Target, a DNA-binding transcriptional regulator of the ArsR family: MSTDDEDDRLFKALAHRSRRRILDALKAGPRTTGMLCDLVPELDRCTVMQHLKVLEDAGVVVVERRGRERWNHLDALPIHAIHERWIGPYAAYAASMLSRLKRTSEQEAKAPRTLEQTDAAQSEGDRPNGLASRRR

Starting minibinder: SLTIKENIEEAEGLLNLVNSLADVVEIKLDHGEIDAETLRVYLEYIRLSAEVAIYFLEEAERLAQ

The predicted pose of the binder on its target:
Amino acid sequence: MSTDDEDDRLFKALAHRSRRRILDALKAGPRTTGMLCDLVPELDRCTVMQHLKVLEDAGVVVVERRGRERWNHLDALPIHAIHERWIGPYAAYAASMLSRLKRTSEQEAKAPRTLEQTDAAQSEGDRPNGLASRRR
Amino acid sequence: SLTIKENIEEAEGLLNLVNSLADVVEIKLDHGEIDAETLRVYLEYIRLSAEVAIYFLEEAERLAQ
Repeated sequence: MSTDDEDDRLFKALAHRSRRRILDALKAGPRTTGMLCDLVPELDRCTVMQHLKVLEDAGVVVVERRGRERWNHLDALPIHAIHERWIGPYAAYAASMLSRLKRTSEQEAKAPRTLEQTDAAQSEGDRPNGLASRRR
Repeated sequence: SLTIKENIEEAEGLLNLVNSLADVVEIKLDHGEIDAETLRVYLEYIRLSAEVAIYFLEEAERLAQ
């Protein structure tokens, strides 16, 4: 089974707004099929079950049995793999984001920026004076 | 920059992701459906998500002072 075949199933599964709403409901924690029917009341139970099968086949829903109940869990790993394919590894993305957030937080904690205030009439902010918040 | 509430919401979303990934790993281990390489990938995402969540919580505390 190739990565392209897995991606095709995933993209097809995500290309339906009702399935995306089911995934949104699973972001806060696992849900039984009955709970999902309550959270997406515009869909009847049969339709929710059909969508869950598509999501399970695509690998973004994993089913756990707890007694007689079927609990549906969000497995976000396939979605992260899409990010890695075209944007970069999750670890590198997270490290870059943390570095940018730390720089922004340190700049906000500092005293006034002397260079940008020299002209008084100049309203262009930042950095670069910066560095404009726009880019780096 | 994010408000106090927005920082808390970001952290909460990441902690929900941590819990979800941990649950999925347990299910796959119970079913015998995960190898060591894939398990390490899940653990990496769990660890990074928790670290980013801690950053957002620390930022919310900073703003609350």

All structures and binding changes here come from computational assessment of predicted interfaces, not from measurement.

## Candidate 1: Y55I

With the starting design as the parent, what does Y55I do in the binder's second helix?

Prediction: The mutation is neutral, so the parent stays. Isoleucine keeps tyrosine's contact with target L98 but neither touches target L101 nor hydrogen-bonds to its backbone. Binder V52 now meets target A95, which may compensate.

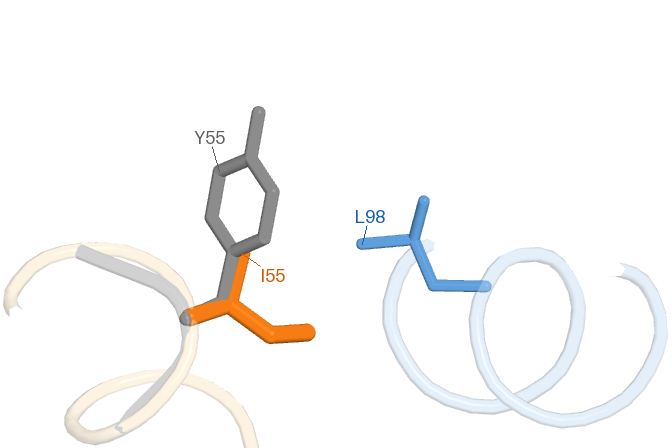
Y55I near target L98, with the old binder superposed on the new pose (old side chain gray, new orange, target residues blue). Only one of the repeated predictions is pictured each time, with dashes for its possible hydrogen bonds; a bond that most other predictions lack is treated as absent in the text.

## Candidate 2: E59Y

How does E59Y fare, one turn further along?

Prediction: Modelled binding is about the same. The hydrogen bond to target S105 disappears, tyrosine finds no lasting partner and the binder moves, suggesting that this bond is dispensable.

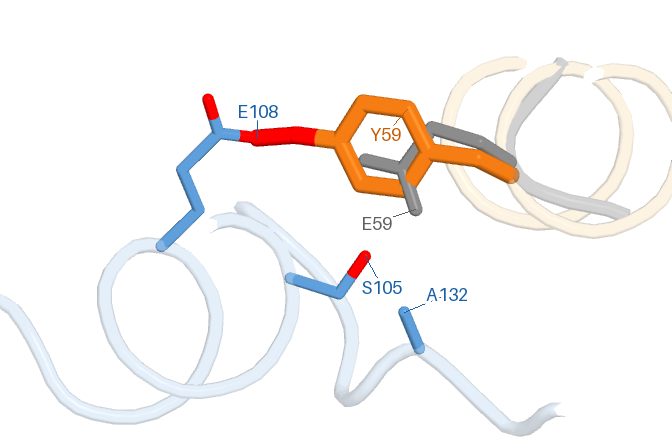
E59Y with target S105, E108 and A132, the old binder superposed on the new pose.

## Candidate 3: Y42E

What happens with Y42E, earlier in helix 2?

Prediction: This candidate underperforms in silico. The parent's tyrosine hydrogen-bonds to target D75 and rests against both it and target L77. Glutamate lacks the ring and may repel D75, although the variant cannot be placed reliably.

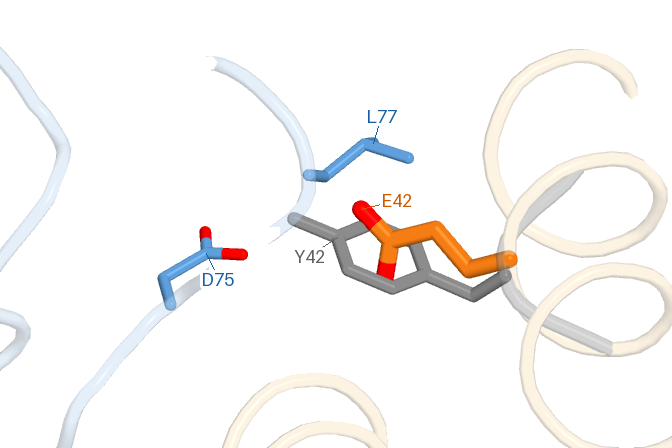
Y42E superposed on the parent's pose, with target D75 and L77.

## Candidate 4: N16L

Does N16L, in helix 1, make a difference?

Prediction: It is expected to be neutral. The binder repositions, but leucine lies against target A28 as asparagine does, so extra hydrophobicity seems to add little.

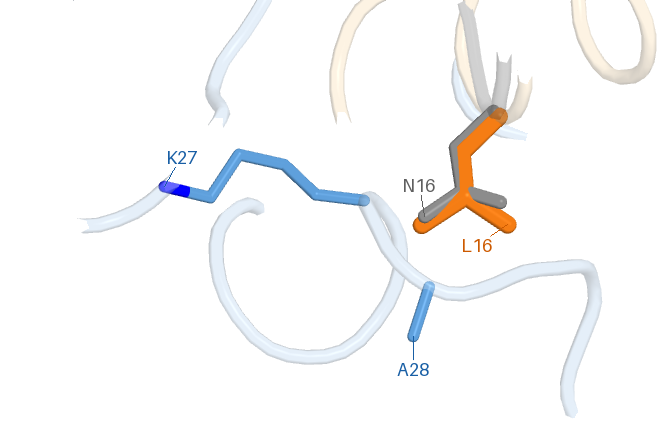
N16L with target K27 and A28, the old binder superposed on the new pose.

## Candidate 5: E44Q

What if E44Q removes a charge from helix 2?

Prediction: The candidate matches the parent in silico. Glutamate only grazes target A91, whereas glutamine settles against it, without evident benefit.

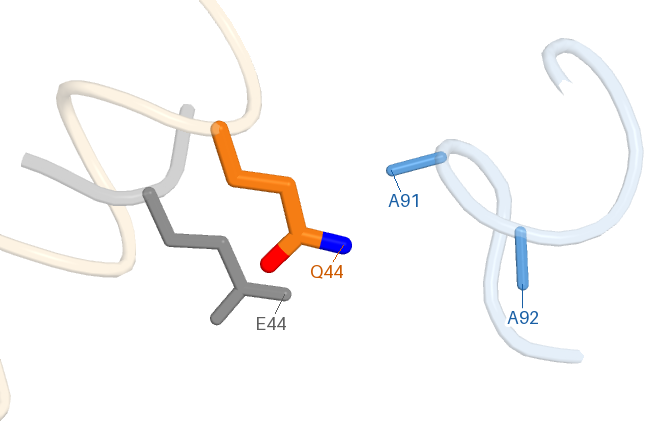
E44Q beside target A91 and A92.

## Candidate 6: F56Y

What comes of adding a hydroxyl to helix 2 through F56Y?

Prediction: Computed binding hardly changes. The pose alters, but neither ring engages the target consistently, which may explain the tolerance.

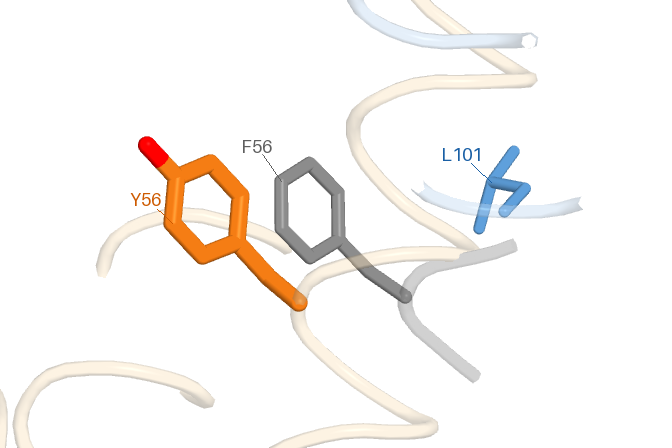
F56Y with target L101.

## Candidate 7: V24Q

How does V24Q, in helix 1, compare with the parent?

Prediction: It is a far poorer predicted binder. Valine nestles against target V62 and D75, where a longer, polar glutamine probably fits badly. No dependable pose emerges to confirm this.

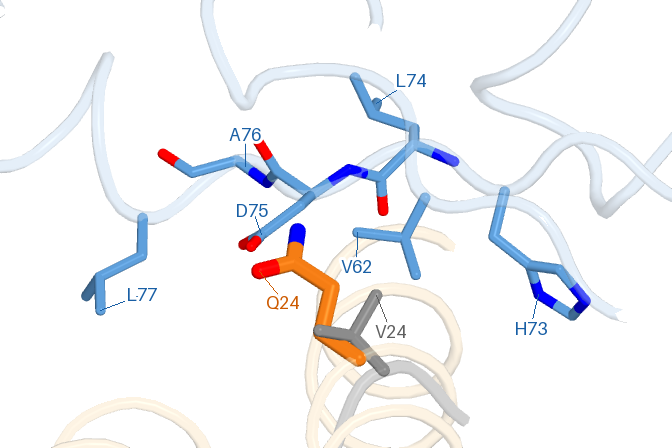
V24Q superposed on the parent's pose, with target V62, H73, L74, D75, A76 and L77.

## Candidate 8: E59H

What about E59H, near the end of helix 2?

Prediction: The mutation is neutral in silico. Like tyrosine, histidine gives up the hydrogen bond to target S105 and forms no stable replacement, again at no apparent cost.

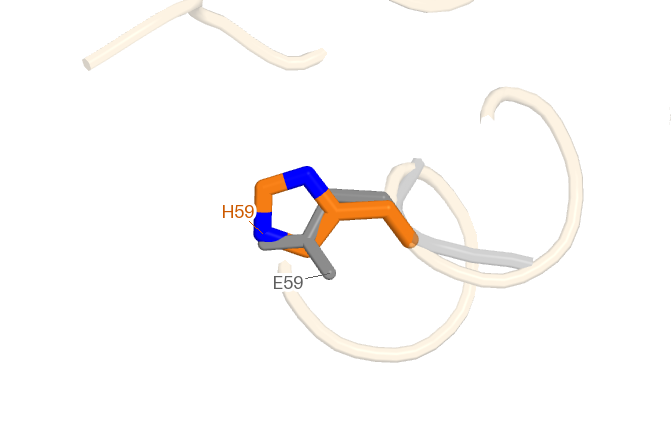
E59H, the old binder superposed on the new pose, with no target residue near enough to draw.

## Candidate 9: T38S

Does it matter if T38S trims a methyl group early in helix 2?

Prediction: This is a comparable predicted binder. A glancing contact with target L77 vanishes and the binder shifts, so the methyl probably contributes little.

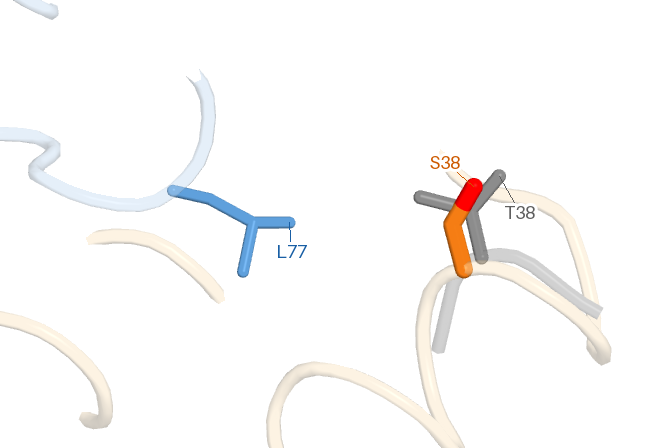
T38S near target L77.

## Candidate 10: V52R

What follows when V52R puts a long, charged side chain on helix 2?

Prediction: The candidate outperforms in silico and becomes the parent. Neither valine nor arginine holds a persistent target contact. As the binder resettles, its Y45 reaches target A76 and its L48 leaves target A91. The benefit may be indirect, but the contacts do not establish its cause.

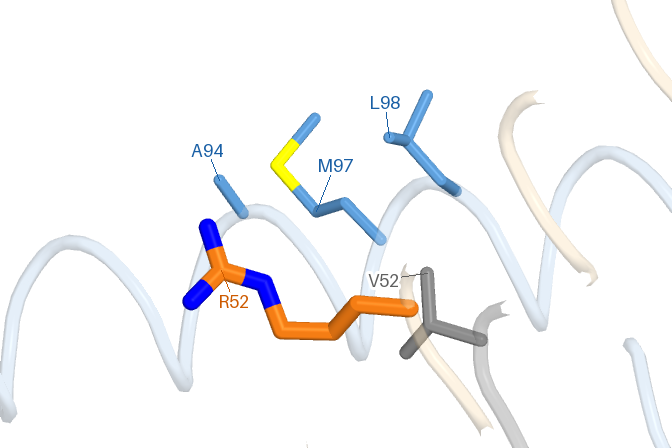
V52R with target A94, M97 and L98.

## Candidate 11: K28R

With V52R carried forward, what does K28R do in helix 1?

Prediction: Modelled binding stays level. Despite a change in pose, arginine preserves lysine's salt bridge to target D75, so either positive side chain appears to serve.

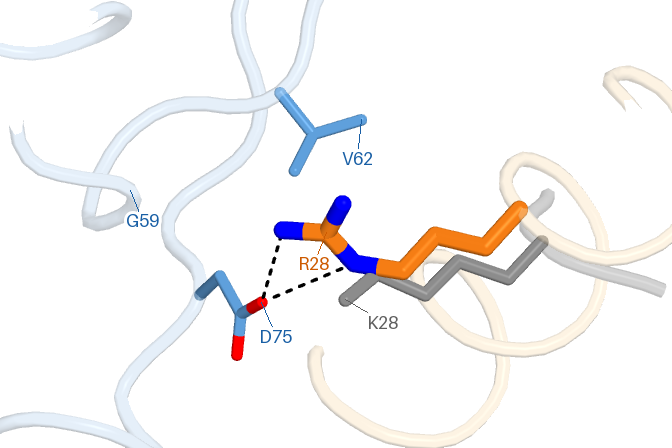
K28R with target G59, V62 and D75.

## Candidate 12: Y42M

How does the parent respond to Y42M in helix 2?

Prediction: The mutation is predicted to be strongly deleterious. Methionine offers neither a hydroxyl for target D75 nor a ring to lay against it and target L77, and the variant's placement is uncertain. Together with Y42E, this suggests that tyrosine's shape, its hydrogen bond or both are important.

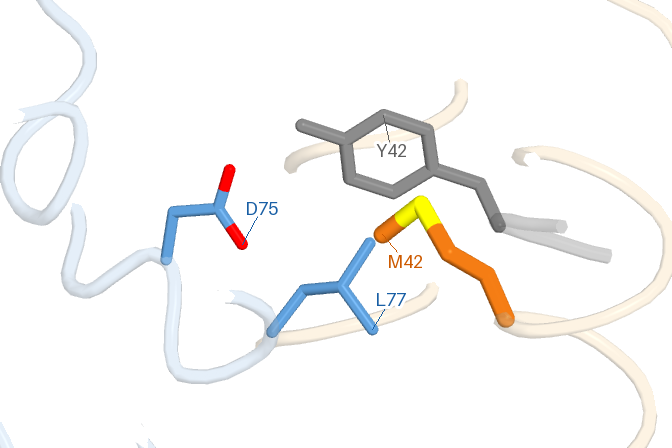
Y42M with target D75 and L77.

## Candidate 13: E51Y

What is the effect of E51Y, midway along helix 2?

Prediction: The candidate is on a par with the parent in silico. Glutamate has no regular target partner, and tyrosine merely brushes target S99 in an adjusted pose, probably too lightly to matter.

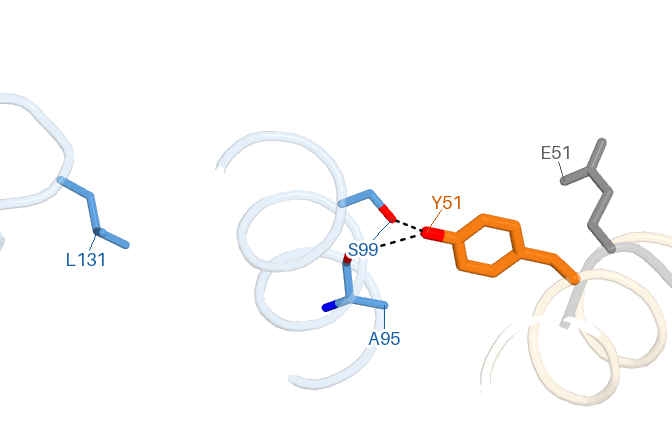
E51Y with target A95, S99 and L131.

## Candidate 14: D23H

What if helix 1 carries D23H?

Prediction: The result is a poorer predicted binder. Both side chains lean on target H73, so contacts alone do not explain the decline. The binder moves, perhaps in response to histidine's bulk or the loss of a negative charge near target R66.

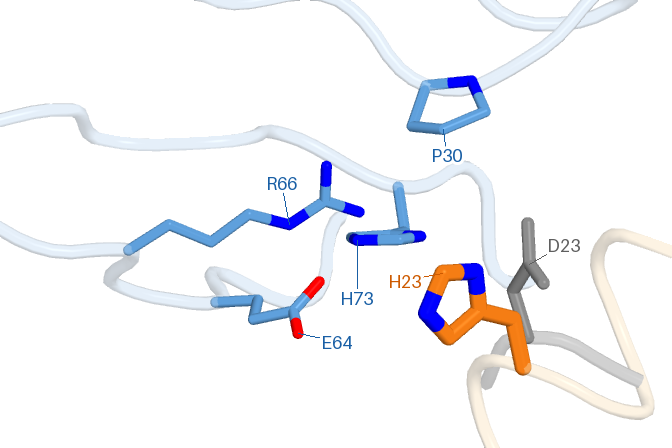
D23H with target P30, E64, R66 and H73.

## Candidate 15: V41Q

How does V41Q, in helix 2, affect the design?

Prediction: It is predicted to be beneficial and joins V52R in the parent. Glutamine sits against target L77, as valine does, while the pose changes. Its longer reach and polar tip may suit this spot, but no new contact accounts for the gain.

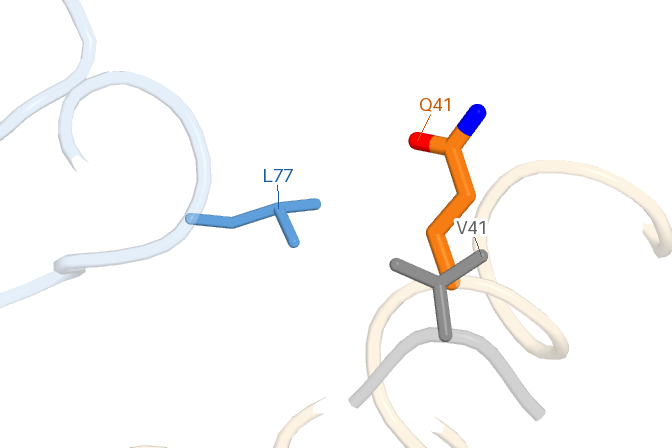
V41Q beside target L77.

## Candidate 16: H31R

What does H31R do at the end of helix 1?

Prediction: This candidate is a better predicted binder, and the mutation is kept. Histidine only skims target V63, whereas arginine hydrogen-bonds to its backbone. The longer, flexible side chain plausibly brings a donor within reach of this target strand.

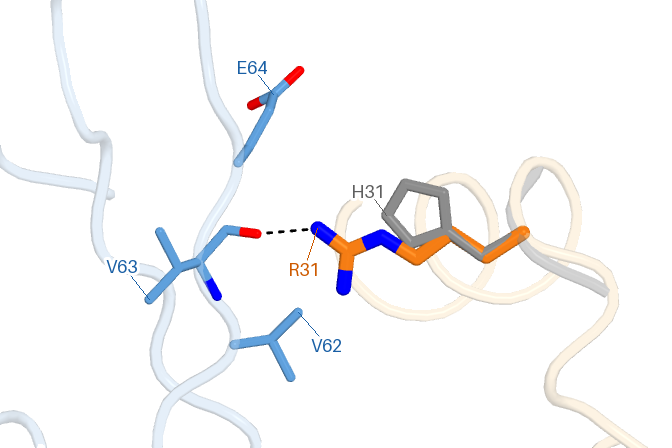
H31R with target V62, V63 and E64, the old binder superposed on the new pose.

## The resulting design

The best design overall is H31R+V41Q+V52R, a far better predicted binder than the start, with a confidently modelled interface.

Its sequence: SLTIKENIEEAEGLLNLVNSLADVVEIKLDRGEIDAETLRQYLEYIRLSAERAIYFLEEAERLAQ

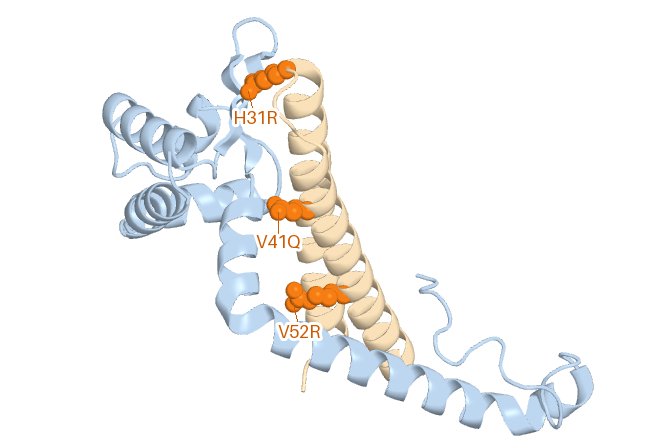
The whole final complex, with the target pale blue, the binder pale orange and the side chains of H31R+V41Q+V52R as orange spheres.

## What does this target want from a binder?

The predictions favor an interface centered on target V62 to E64 and H73 to L77. On binder helix 1, they favor compact, nonpolar V24 against target V62 and D75, lysine or arginine at 28 to pair with target D75, and arginine at 31 to reach the backbone of target V63. Aspartate is preferred to histidine at binder position 23. Binder S20 hydrogen-bonds to the backbone of target L74, and binder I27 covers target V62, E64 and H73, though no candidate varies either position.

On binder helix 2, the predictions favor tyrosine at 42, spanning target D75 and L77, glutamine over valine at 41, and arginine over valine at 52 despite its lack of a fixed partner. Binder Y45, also unvaried, rests on target A76, L77 and H80. Binder positions 16, 38, 44, 51, 55, 56 and 59 tolerate the mutations tried.

The changes to avoid are V24Q and Y42M above all, followed by Y42E and D23H. The same valine-to-glutamine exchange is predicted to help at binder position 41 and to harm greatly at 24, so each side chain has to be judged against the patch of target it faces.